# Nanobody substitutions against a Pedobacter DUF6252 family protein

Target sequence: NGEVWLPKGGLLDQKLDLTYDPTYAGGSFGIFANRLLSSEDKMKLSIGLTGVNKTGTYYFNNNGVIYRNSKSDCYYFENRIVSGSLTITKLDLINKFISGTFEFKLEKSGCPIINATQGRFDLKIE

Starting nanobody (VHH) sequence: QVQLVESGGGLVQAGGSLRLSCAASGLTFGWFLEGWFRQAPGKEREFVAAIDKRGDTDYADSVKGRFTISRDNSKNTQYLQMNSLKPEDTAVYYCAAQTFSPDGDNGFYLYWGQGTQVTVSS

Here is the predicted structure of the unmutated complex.
């Protein structure tokens, strides 16, 4: 399932929250995305990394991606990441923008494989 | 160091109510994924309820309409109000929260409380 998560509207798209604290854990970085297709069809995604202090590619640990789609009882947390990385392409602390891409694959026995292959963000730091 | 402390479990008759609390230290609720999971004997731990950064809630189908998750930021505490309890709700209930590693290692950690027993008798 190679679905793409992109911000919609301007840089203040309310369905995607980004946090970055360059003073904590070597640079703590988080993305929280909430895609609402209907009242009964929601997707929620958490992505987190530490040590993010420059542009480049960062690889997720076992808890770096958490995912749920409300259409199933499948909740992907703890040791579900088969592969995945996030690339910071722009880190502008003066203008408070971060841009990049991400990809990951999640597996859980008895649940669909989740493939995010063209994840992308270009958001203002809140 | 992160600690999550559950309280409010116990024995209750079917149809009754309990309110579970989860107080946090070493992290502040409202930043990441927070929620409740439960595990009955011989079963896998299963999702019960979650509340996200924006306050949007989500529930397992088996508890929708009966359970309500909420958060009180002034007390750094989240709650699970459980109404119309059934024997099938008997389980150890765990509070969970995601936060960054405090030691500067990589990534998020998912922290768990020690659990609180809920027993619903018929």
């Amino acid at each position: 399932n190679g679905e793409v998560w992109l911000p919609k509207g301007g840089l203040l798209d309310q369905k995607l929250d980004l946090t970055y604290d360059p003073t904590y854990a070597g640079g703590s970085f988080g993305i929280f995305a909430n895609r609402l297709l209907s009242s009964e069809d929601k997707m929620k995604l958490s992505i987190g990394l530490t040590g993010v202090n420059k542009t480049g590619t960062y690889y997720f640990n076992n808890n770096g991606v958490i995912y749920r789609n409300s259409k199933s009882d499948c909740y992907y947390f703890e040791n579900r990441i088969v592969s995945g990385s996030l690339t910071i392409t722009k880190l502008d602390l003066i203008n408070k923008f971060i841009s990049g891409t991400f990809e990951f694959k999640l597996e859980k026995s008895g649940c669909p494989i989740i493939n995010a292959t063209q994840g992308r963000f270009d958001l203002k730091i809140e | 160091q992160v600690q999550l402390v559950e309280s409010g479990g116990g024995l209750v008759q079917a149809g009754g109510s309990l309110r579970l609390s989860c107080a946090a230290s070493g992290l502040t609720f409202g930043w990441f994924l927070e929620g409740w999971f439960r595990q009955a004997p011989g079963k896998e731990r299963e999702f019960v309820a979650a509340i996200d950064k924006r306050g949007d809630t989500d529930y397992a189908d088996s508890v929708k309409g009966r359970f309500t998750i909420s958060r009180d930021n002034s007390k750094n505490t989240q709650y699970l109000q459980m109404n119309s309890l059934k024997p099938e709700d008997t389980a150890v209930y765990y509070c969970a929260a995601q936060t960054f590693s405090p030691d500067g290692d990589n990534g998020f950690y998912l922290y768990w409380g020690q659990g609180t027993q809920v027993t619903v008798s018929s």

The site on this DUF6252 family protein comprised a face of strands and neighboring loops. The nanobody's CDR2 met charged target residues D17, K44 and R68, CDR3 stretched from target Y24 and T50 to E78, and the framework covered target Y75 and F77. Numbering is sequential along each chain, rather than by an antibody scheme.

All structures and outcomes here were computationally predicted, and none was tested experimentally. Each mutant was compared with the template, the best design up to that point.

## D52S, S101A and P102L

D52 in CDR2 formed a salt bridge with target K44, while CDR3 residues S101 and P102 grazed target A25 and Y24, respectively. The mutant performed about the same in silico, and the template stayed. S52 had no stable contact, but L102 packed against target Y24. The salt bridge may have been dispensable, or its loss offset.

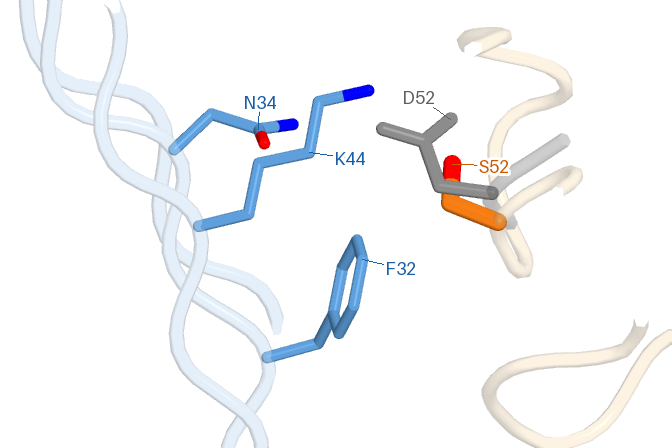
D52S beside target F32, N34 and K44, with the old side chain gray, the new one orange and target residues blue. The close-ups each come from a single predicted structure, whose polar contacts are dashed; the discussion ignores those that don't recur across predictions.

## F32H and T57Y

Binder F32, in CDR1, rested on the target's own F32, and T57 in CDR2 brushed target K42. These substitutions were predicted to be tolerated, without displacing the template. H32 preserved the packing, plausibly because it is also a flat ring, and Y57 made a backbone hydrogen bond to target K42.

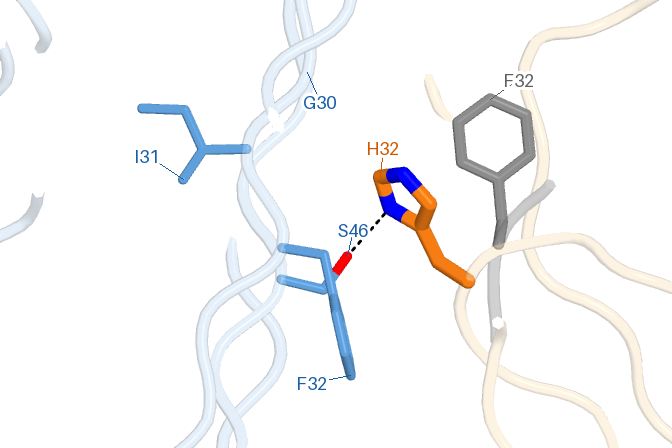
Binder F32H with target G30, I31, F32 and S46.

## L33M and N106F

L33 in CDR1 lightly touched target I66 and Y75, as N106 in CDR3 did target T50 and N61. Predicted performance was essentially unchanged, so neither substitution was kept. M33 packed on target Y75, and F106 on target A25, G26 and T50, yet the added contact brought no clear benefit.

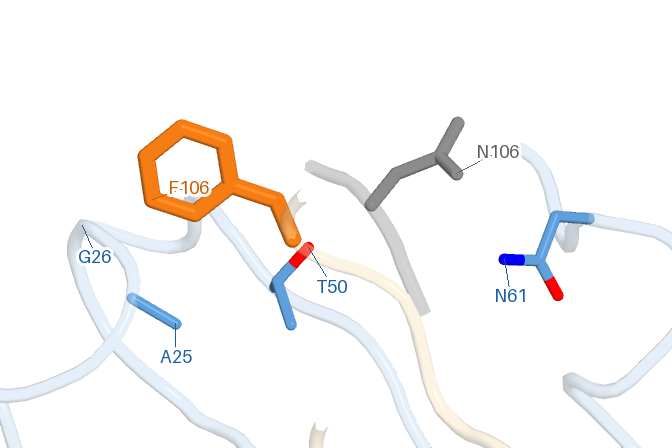
N106F with target A25, G26, T50 and N61.

## F32M, Q98L and F100L

Binder F32 contacted target F32. In CDR3, Q98 lay against target I66, and F100 against target Y24, S28, F29 and T50. The mutant matched the template in silico and was not adopted. M32 additionally reached target S46 and I47, and L98 reached target N63, while L100 retained only target Y24 and S28. Gains and losses in packing may have balanced.

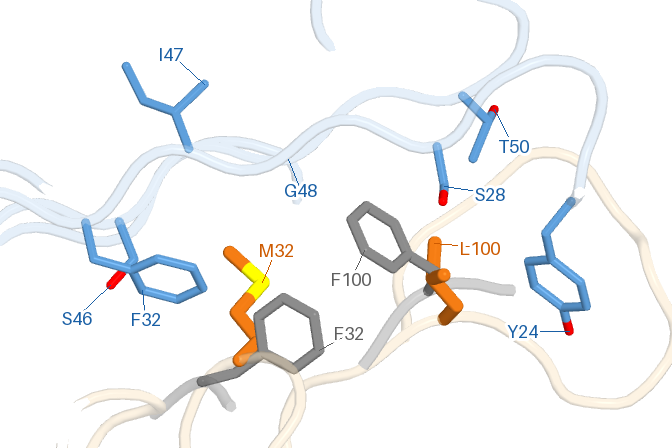
Binder F100L and F32M with target Y24, S28, F32, S46, I47, G48 and T50.

## G104P and L110Y

Within CDR3, G104 skimmed target A25 and L110 packed against target F77 and E78. The pair was predicted to be advantageous and entered the template. P104 settled on target A25, with backbone hydrogen bonds to target T50 and G51, while Y110 packed on target I66. Proline may have restrained the loop in a suitable shape, although neither substitution was tested alone.

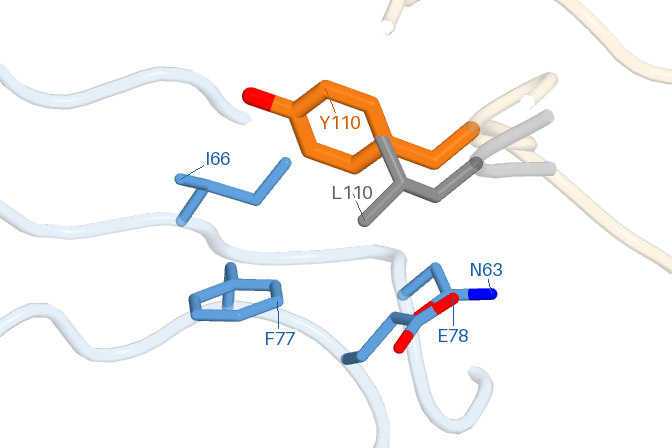
L110Y with target N63, I66, F77 and E78.

## F29P and N106G

Binder F29, in CDR1, lacked a stable target contact, and N106 hydrogen-bonded through its backbone to target T50 and N61. This mutant outperformed the template in silico and replaced it. P29 also made no lasting contact, and G106 kept the same bonds. The contacts did not explain the gain, which might reflect loop conformation.

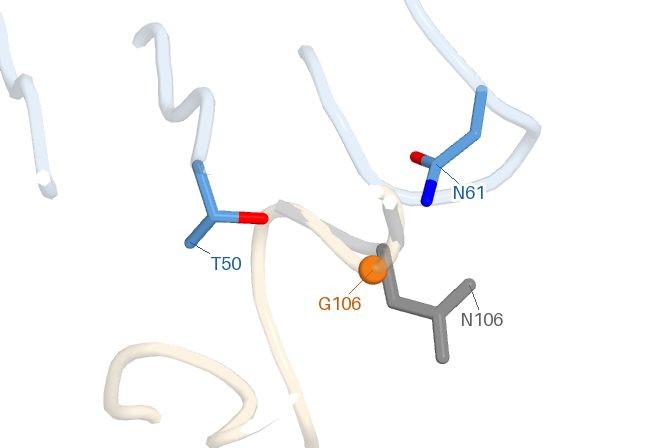
N106G with target T50 and N61.

## Y59Q and F108H

Y59 in CDR2 made a backbone hydrogen bond to target R68. F108 in CDR3 covered target F32, S46, I47, G48, N63 and G64. The substitutions were predicted to be damaging and were discarded. Q59 only grazed target R68. H108 formed hydrogen bonds, including to the backbone of target G48 and N63, but packed only on target G48 and G64. This patch may prefer a nonpolar side chain, though Y59Q could also have been responsible.

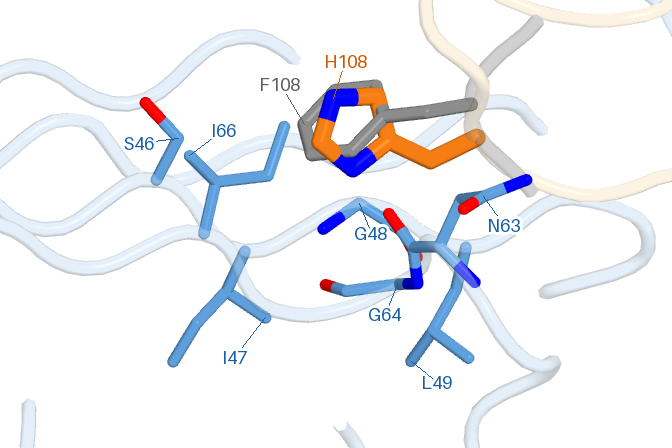
F108H with target S46, I47, G48, L49, N63, G64 and I66.

## D52N, D103I and G107S

D52 paired with target K44, and CDR3 residues D103 and G107 both made backbone hydrogen bonds to target T50. In silico, the mutant severely underperformed the template, which was retained. N52 brushed target N34, I103 lost stable contact, and S107 bonded to target N61 instead. Binder P104 also lost its bonds to target T50 and G51, suggesting disrupted backbone pairing along CDR3.

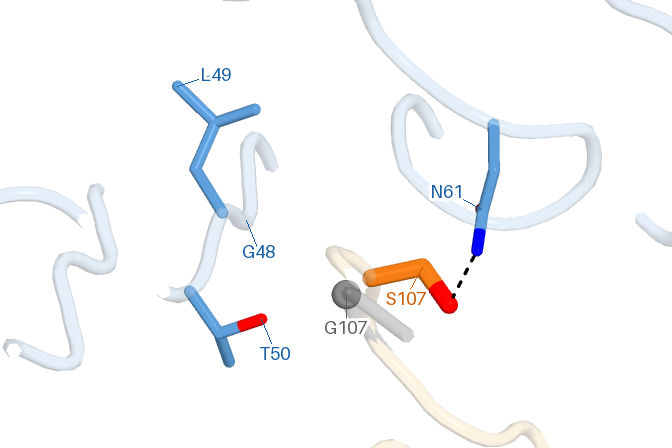
G107S with target G48, L49, T50 and N61.

## D103R, D105G and F108L

The backbones of D103 and D105 bonded to target T50 and N61, respectively, while F108 covered the patch around target G48. Predicted to be advantageous, all three substitutions were carried forward. R103 kept its bond, and G105 paired with the backbone of target T50. L108 packed on target F32, S46 and G48 and bonded backbone to backbone with target G48 and G64. Smaller side chains may have let the main chains approach more closely.

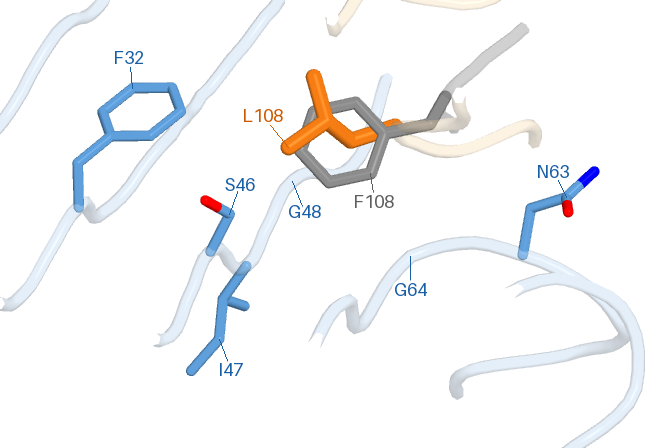
F108L with target F32, S46, I47, G48, N63 and G64.

## D52N and R54I

D52 now hydrogen-bonded to target N34, while R54 in CDR2 packed on target K15 and formed a salt bridge with target D17. The mutant underperformed in silico and was set aside. N52 scarcely reached target N34, and I54 had no stable contact. Binder K53 took over the salt bridge, so lost packing or hydrogen bonding seemed a likelier cause than lost charge pairing.

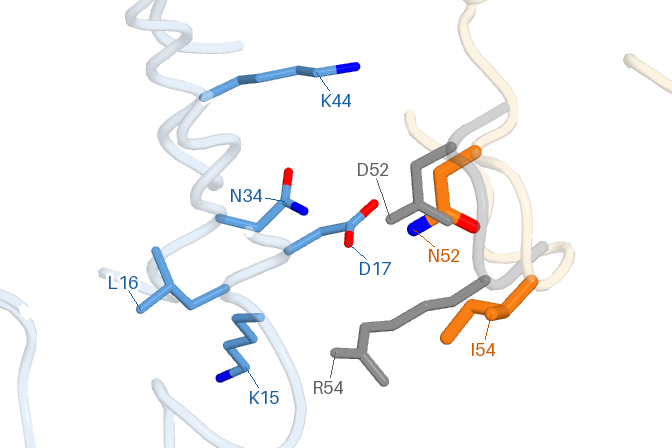
R54I and D52N with target K15, L16, D17, N34 and K44.

## F100P and R103E

F100 lay across target S28, F29, G30, G48 and T50, and R103 made a backbone hydrogen bond to target T50. This combination was predicted to be highly damaging, leaving the template in place. The pose shifted, with P100 packing only on target Y24 and S28, while E103 kept its bond. Proline may have filled this surface poorly or distorted CDR3, though the charge reversal could have contributed.

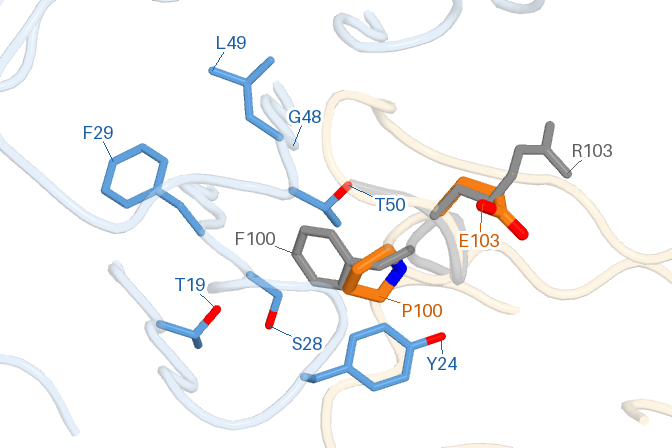
F100P and R103E with target T19, Y24, S28, F29, G48, L49 and T50.

## D58M, S101L and Y109F

D58 in CDR2 packed on target K42 and formed a salt bridge with target R68. In CDR3, S101 grazed target Y24, A25 and T50, and Y109 rested on target N63. The mutant underperformed by a wide margin in silico and was dropped. L101 and F109 kept their predecessors' contacts, whereas M58 lay against target K42, K44, R68 and S70 without a salt bridge. A nonpolar residue probably suited this positively charged cluster poorly.

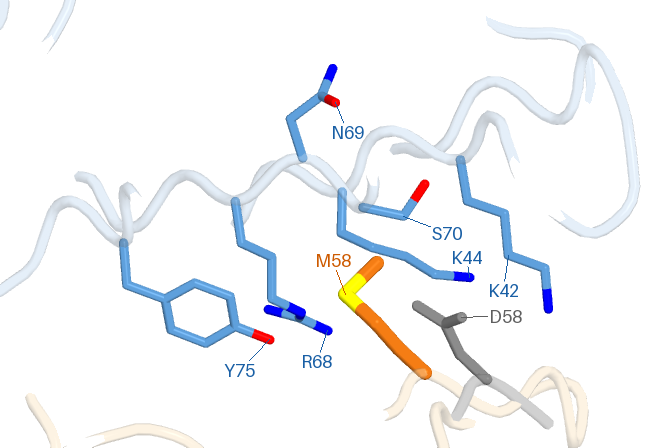
D58M with target K42, K44, R68, N69, S70 and Y75.

## D52N and Q98V

D52 hydrogen-bonded to target N34, while Q98 bonded to target S46 and packed on target I66. The mutant outperformed in silico and became the template. In a shifted pose, N52 packed on target F32 and V98 on target I66 and F77, while binder F32 gained target F32, S46 and I47. Because D52N had also appeared in unfavorable mutants, the fit of valine against hydrophobic residues was a plausible explanation, but was not isolated.

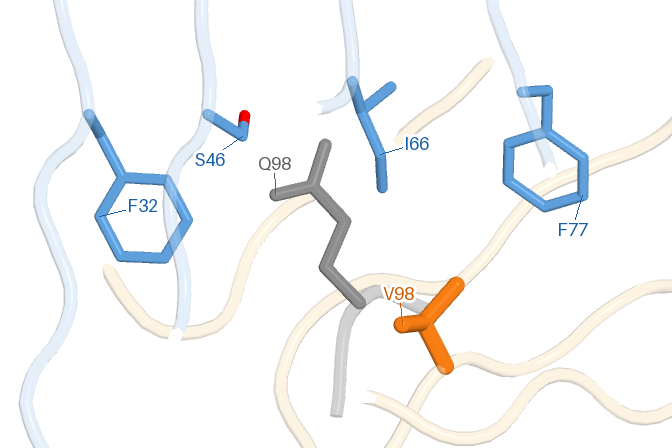
Q98V with target F32, S46, I66 and F77.

## F100Y, G107T and Y110D

F100 spanned target Y24, S28, F29, G30, G48 and T50, and the G107 backbone bonded to target T50. Y110 lay on target N63, I66, F77 and E78. Together, the substitutions were predicted to be severely damaging, and none was kept. The complex could not be modelled reliably, so new contacts were unknown. A buried hydroxyl at 100, crowding at 107 or an acid near target E78 were all possible causes.

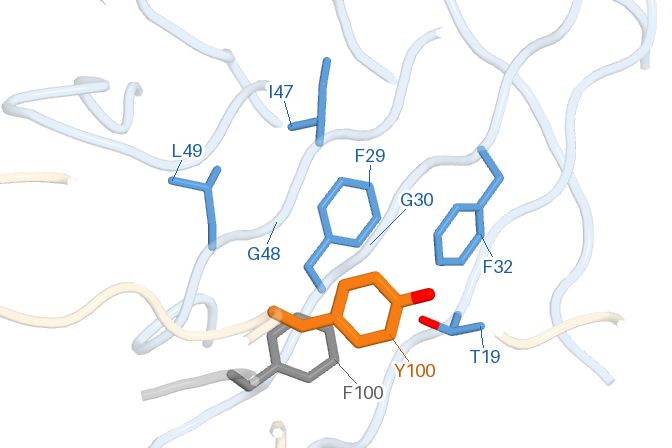
F100Y, laid onto the template's pose, with target T19, F29, G30, F32, I47, G48 and L49.

## D56E and D58E

In CDR2, D56 hydrogen-bonded to target N34 and formed a salt bridge with target K44. D58 packed on target K44 and paired with target R68. The mutant strongly underperformed in silico, so both aspartates remained. The pose moved: E58 still paired with target R68, but E56 only brushed target K15, and binder F32 lost target S46, I47 and G48. Since charge was conserved, side-chain length probably mattered at one or both positions.

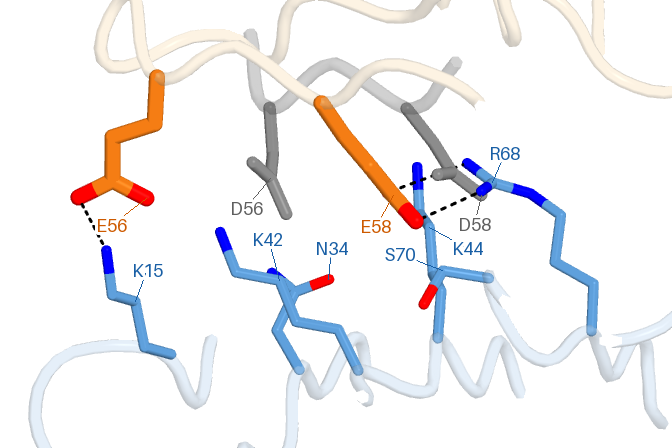
D58E and D56E with target K15, N34, K42, K44, R68 and S70.

## R54V, G107E and Y109N

R54 packed on target D17, T19 and F32, forming a salt bridge with D17. G107 made a backbone hydrogen bond to target T50, and Y109 had no stable contact. The set was predicted to be advantageous and was adopted. V54 packed on target D17 and F32, while N109 stayed uninvolved. E107 packed on target F60, N61, N63 and G64 and hydrogen-bonded to the backbone of target N61 through G64. Its carboxylate may have engaged this loop's amides in a way the shorter serine and threonine could not.

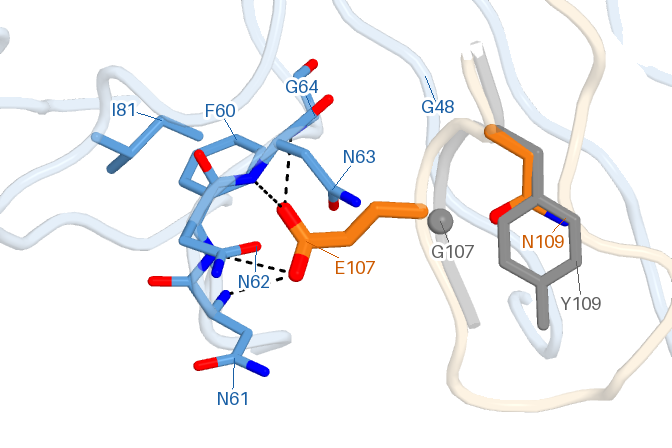
G107E and Y109N with target G48, F60, N61, N62, N63, G64 and I81.

## The resulting design

The last mutant was the overall best. It far outperformed the starting nanobody in silico, with a confidently predicted interface, and carried F29P, D52N, R54V, Q98V, D103R, G104P, D105G, N106G, G107E, F108L, Y109N and L110Y.

Final sequence: QVQLVESGGGLVQAGGSLRLSCAASGLTPGWFLEGWFRQAPGKEREFVAAINKVGDTDYADSVKGRFTISRDNSKNTQYLQMNSLKPEDTAVYYCAAVTFSPRPGGELNYYWGQGTQVTVSS

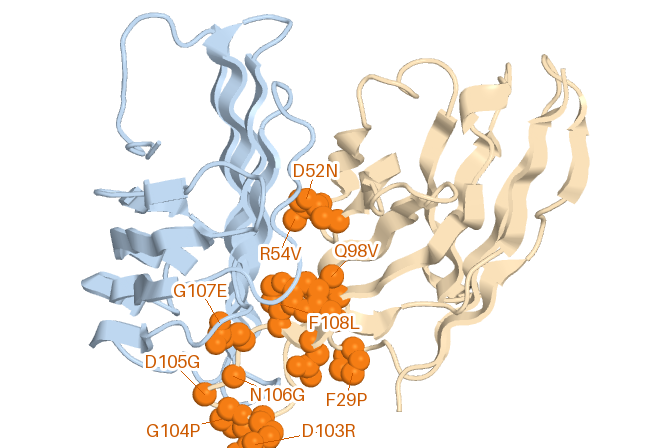
The final complex, with the target pale blue, the binder pale orange and side chains that differ from the start as orange spheres.

## What the predictions favor

Because substitutions were made in groups, individual preferences remain inferences. The predictions favor a CDR3 that lays its backbone along target T50, with proline at binder position 104, glycines at 105 and 106, and glutamate at 107 reaching the target's N61–G64 loop.

Around this, they favor hydrophobic packing: binder F32, F100 and L108 near target G48, and V98 and Y110 on target I66 and F77. Framework F37, F47 and W112, never varied, covered the region of target Y75 and F77. In CDR2, the short acidic D56 and D58 suited target K44 and R68, whereas salt bridges from binder positions 52 and 54 appeared dispensable.

Substitutions to avoid, on the evidence of the combinations modelled, include longer or nonpolar replacements for those aspartates, proline or tyrosine at binder position 100, serine or threonine at 107, histidine at 108 and aspartate at 110.